Designing a minibinder against a Nitrospira chemoreceptor zinc-binding domain-containing protein

Target sequence: MSNIIEQIDKAIGAHGAWKVKLRQNIDGTLALVPAEVGVDNRCEFGKWLYSLAGTPAASDPYYKEILELHKAFHKVAATVVTKVQSGDKPGAEASIGLKGDYTAASSKLTAKMMEWKRTAPKAA

Starting binder: QTLRERFVNIARRVMRFVREGGSAGIYRLQRDVLALAADFRRLSRRRGALSDEEEFMLDAAYIFQNLI

Modelled complex:
């Protein structure tokens, strides 16, 4: 089974890179589809989380909470793309700004992932 | 340039962005933050662990990703 610490670190990096894509979408230099952005099971971290279903890891409160926060993160990311499509660039920009709902969702997920990293068993 | 020197440079740029706002150079700053975190992760894999200071810097880099 994959090292939890390694998967968390990889995921935090990948989710940071998602903000670059959202900024490009707002700027008009990258097309995104809300339905594709909004699903939590097609990114590498999502695939890994769902691969743990039915294992002892799925009973960990951190796993359960991160699964829900990751779903919420993708849902909010999709709303940014929907705002851009509807011509609401100021709303999309506000969402990814310091006080926006994208930033809140991303920060909650990142903080919980960092907590899980600190408590996860190290690989042997 | 050491990872600590890169961290300090990037932290100053992030704090300036937070204080002043604006979009000039934001893609480069985002790329630099992501690269810094990736390089701390590579260091961790190579050595098996990070020092407490290095762990703080990696955690801070993760926070920077959300601030910018």

All structures and binding outcomes here are computed predictions, not laboratory measurements.

1. Problem: Should Y27→Q + R41→L + D59→N be considered a gain-of-binding variant? Solution: No, it is predicted to lose binding. Binder Y27 lies against target V20, R23 and Q24, hydrogen-bonding to D27 and the R23 and Q24 backbones. Glutamine only grazes this patch, and binder Q65 also loses its bond to target I12. The other two changed positions keep their contacts, making the missing ring the likeliest cause.

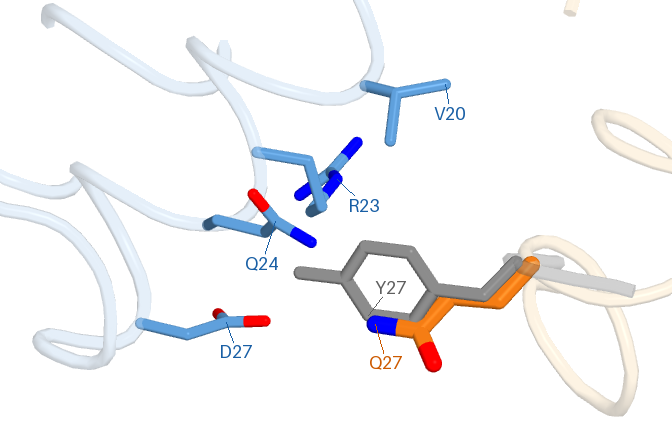
Y27→Q, with the old side chain gray, the new one orange, and target V20, R23, Q24 and D27 blue. Here and below, any dashes link polar atoms that lie close in one sampled model; the description keeps to bonds found in a majority of the models.

2. Problem: What is R41→E likely to do to binding? Solution: Likely diminish it sharply. Binder R41, on helix 2, rests against target D9, while the glutamate variant has no reliable bound structure. Repulsion between the two acids is a plausible reason.

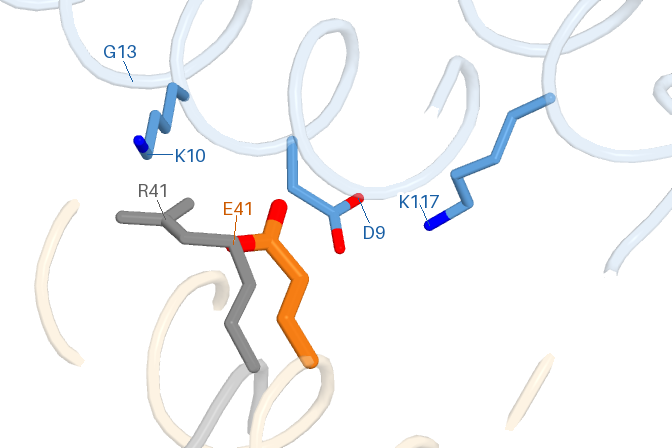
R41→E beside target D9, K10, G13 and K117.

3. Problem: Does I26→L + D59→S + Y62→W leave binding unchanged? Solution: No, predicted binding falls steeply. In the parent sequence, I26 touches target R23, D59 touches M114, and Y62 nestles against I12 and M114 while hydrogen-bonding to D9. Bulkier tryptophan lacks that hydroxyl, but the variant cannot be placed confidently and no single change can be blamed.

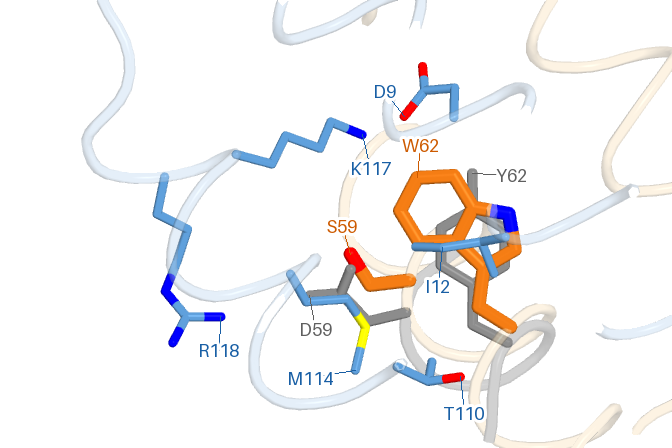
Y62→W and D59→S near target D9, I12 and M114.

4. Problem: Does L34→D damage binding? Solution: It does; modelled binding suffers badly, and no convincing complex forms. Binder L34 covers target G16 and A17, a flat, nonpolar spot where burying a charge is probably costly.

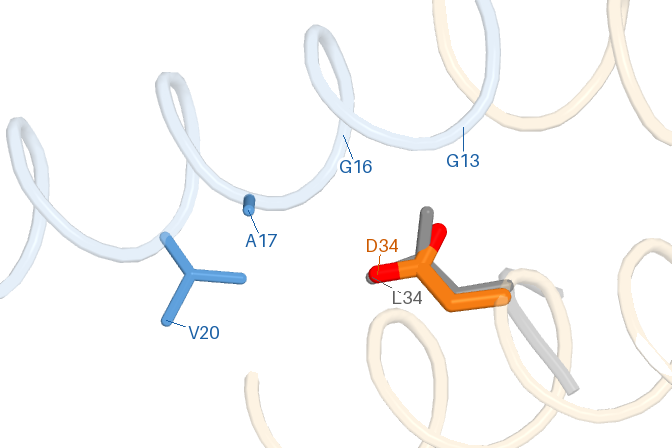
L34→D facing target G13, G16, A17 and V20.

5. Problem: Does L67→V make the binder bind better? Solution: No, predicted binding stays about the same. Either side chain reaches target L98 from the end of helix 3, suggesting a smaller hydrophobic residue suffices. The parent sequence keeps leucine.

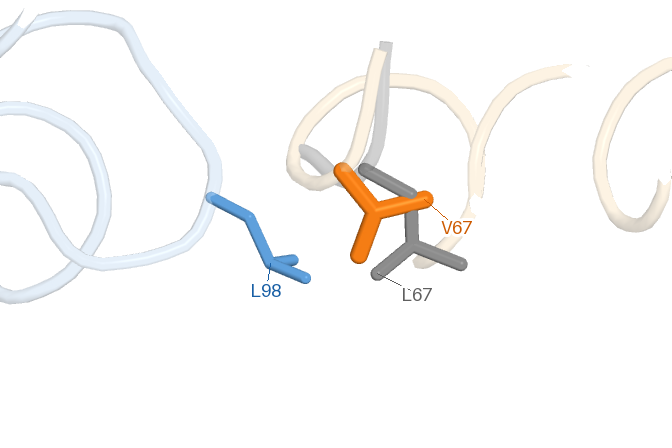
L67→V next to target L98.

6. Problem: Is binding lower or higher after Q30→D? Solution: Lower, by prediction. Binder Q30 leans on target V20 and R23 and hydrogen-bonds to that arginine. Aspartate keeps the V20 contact and forms a salt bridge with R23, but no longer packs against it. Reach may matter more than charge here.

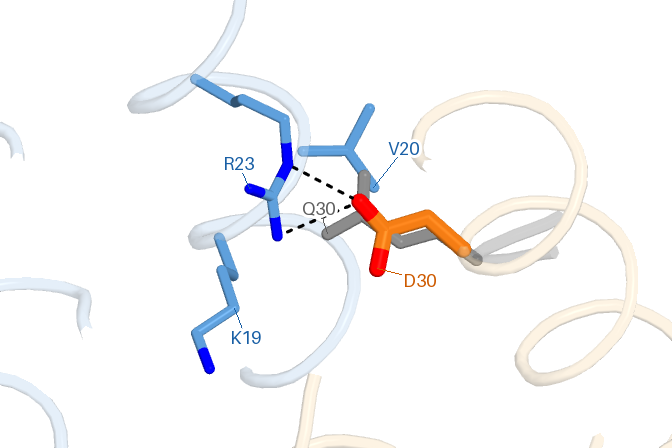
Q30→D with target K19, V20 and R23.

7. Problem: Does L34→M + S44→Q + D59→L count as a gain-of-binding variant? Solution: No, the computed loss is large. In the parent sequence, L34 meets target G16 and A17, D59 meets M114, and S44 has no regular partner. The variant's placement is too uncertain to explain the loss through contacts.

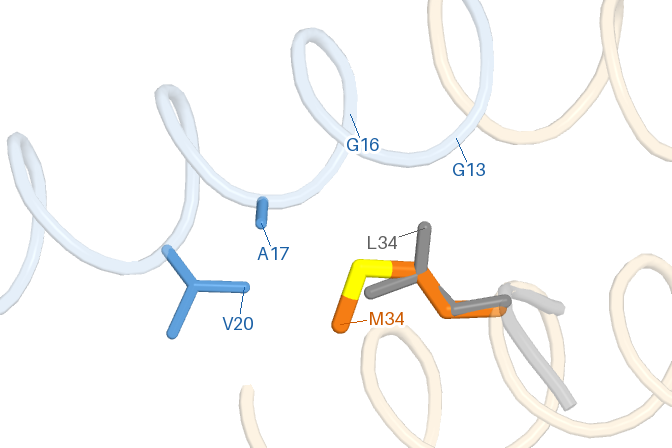
L34→M near target G13, G16, A17 and V20.

8. Problem: How is L58→Y likely to affect binding? Solution: It is expected to weaken it greatly. Binder L58, on helix 3, only brushes target D9 and K117. A ring might crowd its neighbors, though there is no trustworthy complex to confirm that.

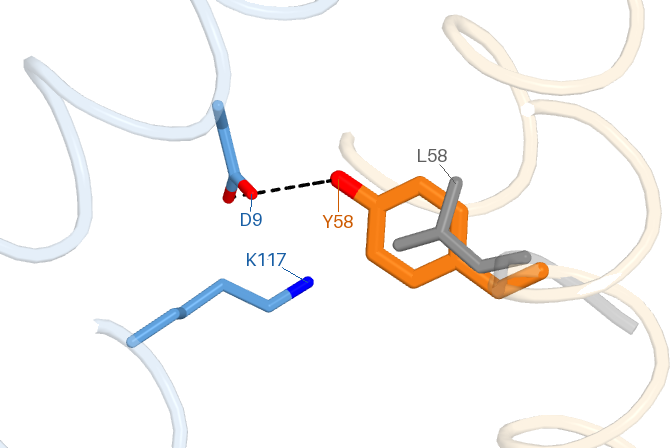
L58→Y beside target D9 and K117.

9. Problem: Is binding unchanged by N66→M? Solution: No, predicted binding goes down. Binder N66 hydrogen-bonds to target S106 and T110. Methionine keeps the backbone bond to target K19 and touches S107 and T110, but that packing apparently cannot replace the polar contacts.

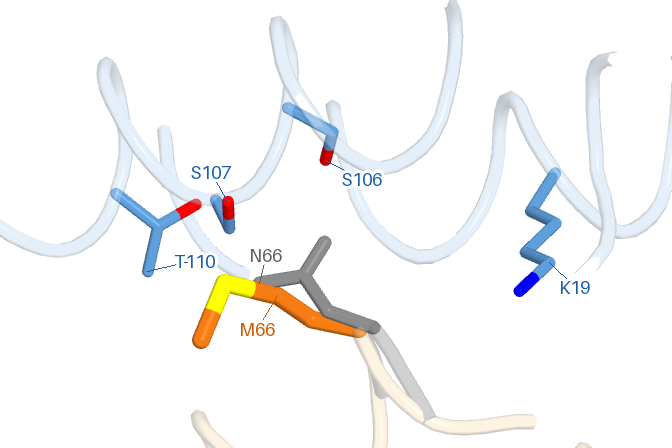
N66→M among target K19, S106, S107 and T110.

10. Problem: Does L34→M alone harm binding? Solution: It does, in the prediction. Methionine still covers target G16 and A17, but binder Q30 loses its hydrogen bond to target R23. The longer side chain may shift how helix 2 sits.

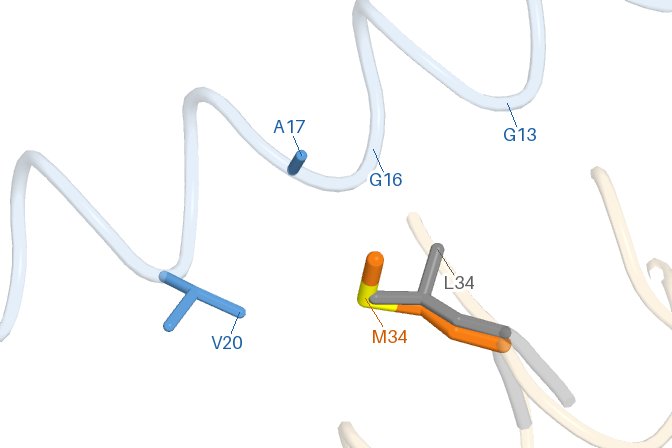
L34→M opposite target G16 and A17.

11. Problem: Does S23→R + A24→S + F56→R improve binding? Solution: Yes, predicted binding goes up, and this becomes the parent sequence. None of the original residues holds a steady target contact. The new loop arginine, binder R23, forms a salt bridge with target D27 despite lying near the target's own R23. That bridge may explain the gain, though the changes are not separated; binder S24 and R56 make no lasting contact.

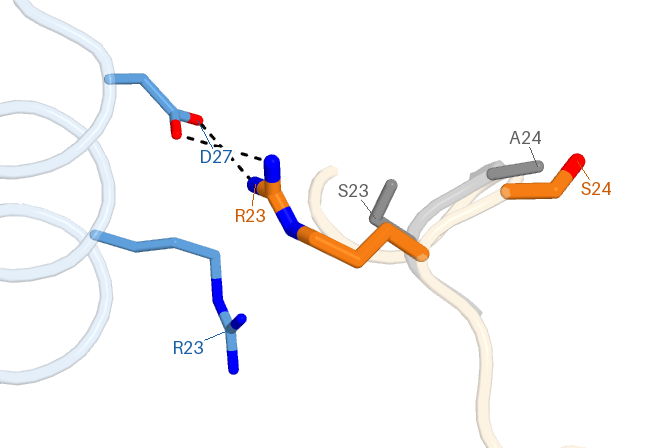
S23→R and A24→S with target R23 and D27.

12. Problem: Is binding lower or higher after binder R23→D? Solution: It is predicted to be lower. The bridge to target D27 disappears and aspartate finds no partner, supporting the idea that this loop benefits from a positive charge.

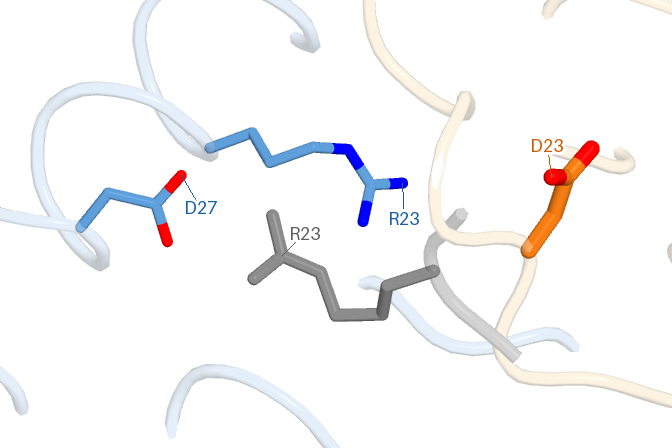
Binder R23→D near target R23 and D27.

13. Problem: Should R23→E + Q30→R + N66→D be called a gain-of-binding variant? Solution: No, it loses much of its modelled binding. The bridge to target D27 goes, binder R30 brings positive charge close to target R23, and binder D66 lacks the bond to target T110. Binder I26 and Y27 also lose contacts, perhaps because mismatched charges unsettle helix 2.

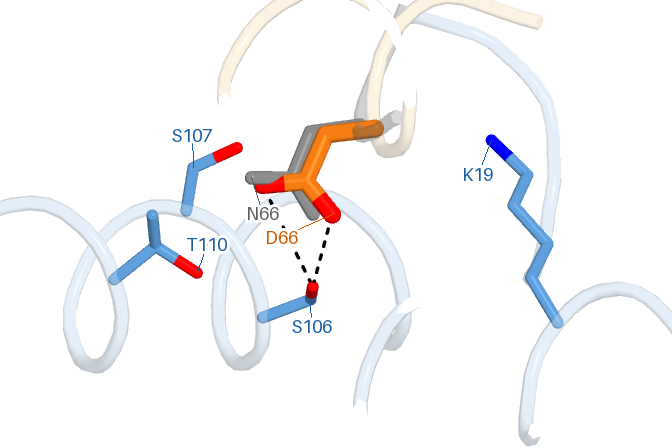
N66→D beside target K19, S106, S107 and T110.

14. Problem: What is G25→D + E55→Q + I68→L likely to do to binding? Solution: Likely reduce it severely. Neutral Q55 cannot keep the salt bridge to target K117, and binder R23 loses its bridge to D27; both losses could contribute. Binder position 25 still has no steady partner, and L68 preserves the backbone bond to target R23.

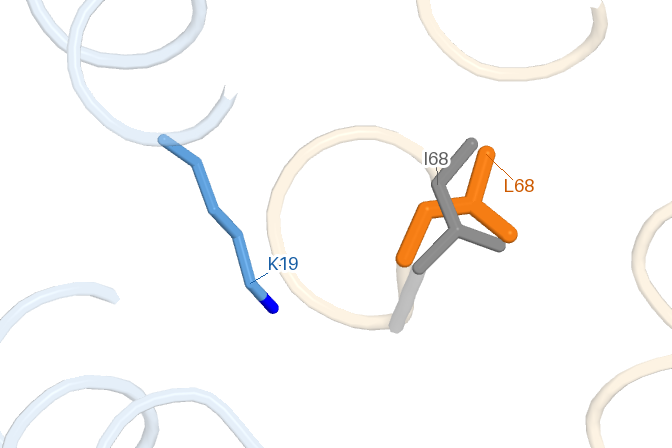
I68→L near target K19.

15. Problem: Does E55→W + L58→Y + Y62→T leave binding as it is? Solution: No, computed binding drops sharply. Binder W55 trades the K117 salt bridge for packing against target M114, K117 and R118. Binder Y58 takes over hydrogen bonding to target D9, while small T62 keeps only M114, abandoning D9 and I12. The new contacts seem poor substitutes for the old.

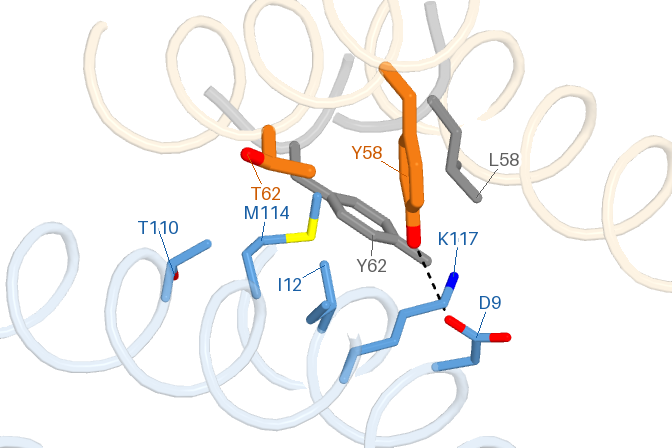
Y62→T and L58→Y with target D9, I12 and M114.

16. Problem: Does N66→D alone damage binding? Solution: It doesn't; predicted binding is stable. Aspartate loses the bond to target T110 but keeps those to S106 and K19. Methionine loses the S106 bond and fares worse, so a short polar group may be what matters. The parent sequence retains asparagine.

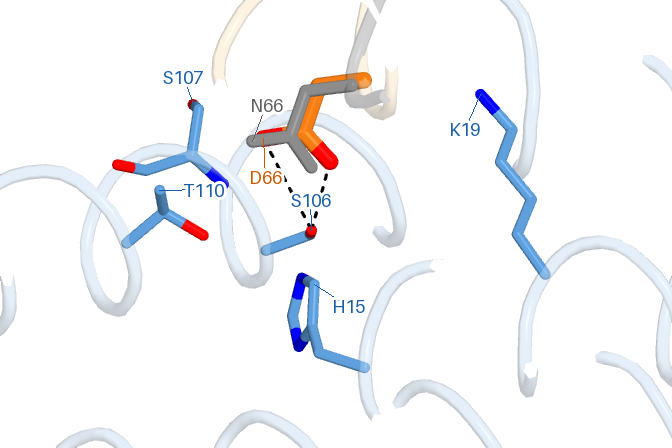
N66→D among target H15, K19, S106, S107 and T110.

17. Problem: Does R31→L make the binder bind better? Solution: Yes, predicted binding rises, and the change joins the parent sequence. Neither residue at this helix 2 position steadily touches the target, so the contacts do not explain the gain.

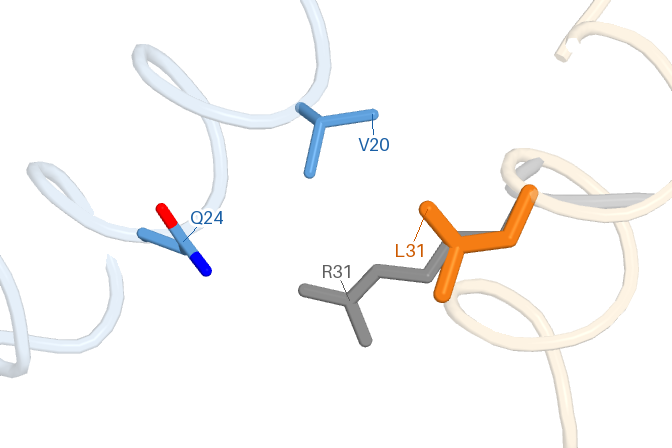
R31→L with target V20 and Q24.

18. Problem: Is binding lower or higher after F17→Y + E20→R + E55→R? Solution: Lower, as modelled. On helix 1, Y17 merely skims target R23 and position 20 still has no partner. Binder R55 replaces the salt bridge to target K117 with a pairing of like charges, the most plausible cause.

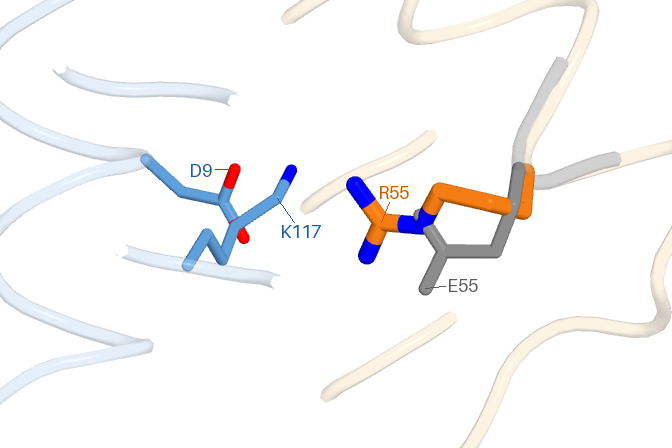
E55→R beside target D9 and K117.

19. Problem: Is L34→F + Y62→H + L67→F a gain-of-binding variant? Solution: No, a large loss is predicted, with no dependable bound arrangement. Phenylalanine may be too bulky where leucines meet target G16, A17 and L98, and histidine may not span D9, I12 and M114 as tyrosine does. Their separate effects are unknown.

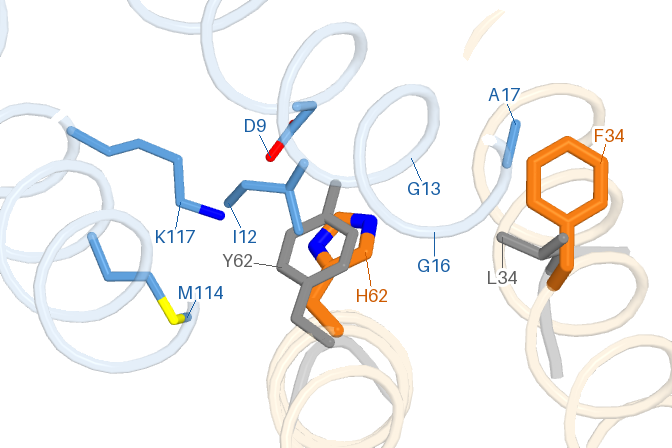
Y62→H and L34→F near target D9, I12, G16, A17 and M114.

The best design is variant 17, carrying S23→R + A24→S + R31→L + F56→R. Its interface is modelled confidently, and it is predicted to bind far better than the starting binder.

Final sequence: QTLRERFVNIARRVMRFVREGGRSGIYRLQLDVLALAADFRRLSRRRGALSDEEERMLDAAYIFQNLI

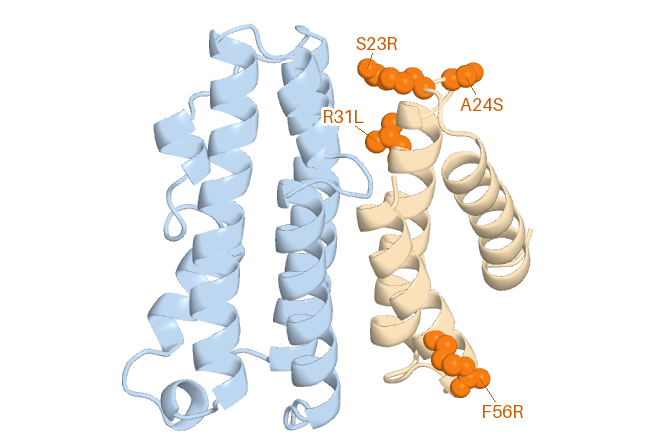
The final complex, with the target pale blue, the binder pale orange and the changed side chains as orange spheres.

What does this target want from a binder? On helix 2, the predictions favor tyrosine at 27 for packing and hydrogen bonds around target R23, Q24 and D27, glutamine at 30 to reach V20 and R23, and leucine at 34 over G16 and A17. Arginine suits position 41, beside target D9. Leucine is preferred to arginine at 31, for unexplained reasons.

On helix 3, they favor an acid at 55 facing target K117 and tyrosine at 62 spanning D9, I12 and M114, although neither position is changed alone. Position 66 accepts asparagine or aspartate bonded to target S106, and 67 accepts leucine or valine against L98. In the loop before helix 2, arginine at 23 bridges to both target D27 and E93 in the final model.

The predictions argue against acids at binder positions 23, 30, 34 and 41, methionine at 34 or 66, and tyrosine at 58. Arginine at 30 or 55 also looks unwise, since each faces a positive target residue, though that evidence comes from combined changes.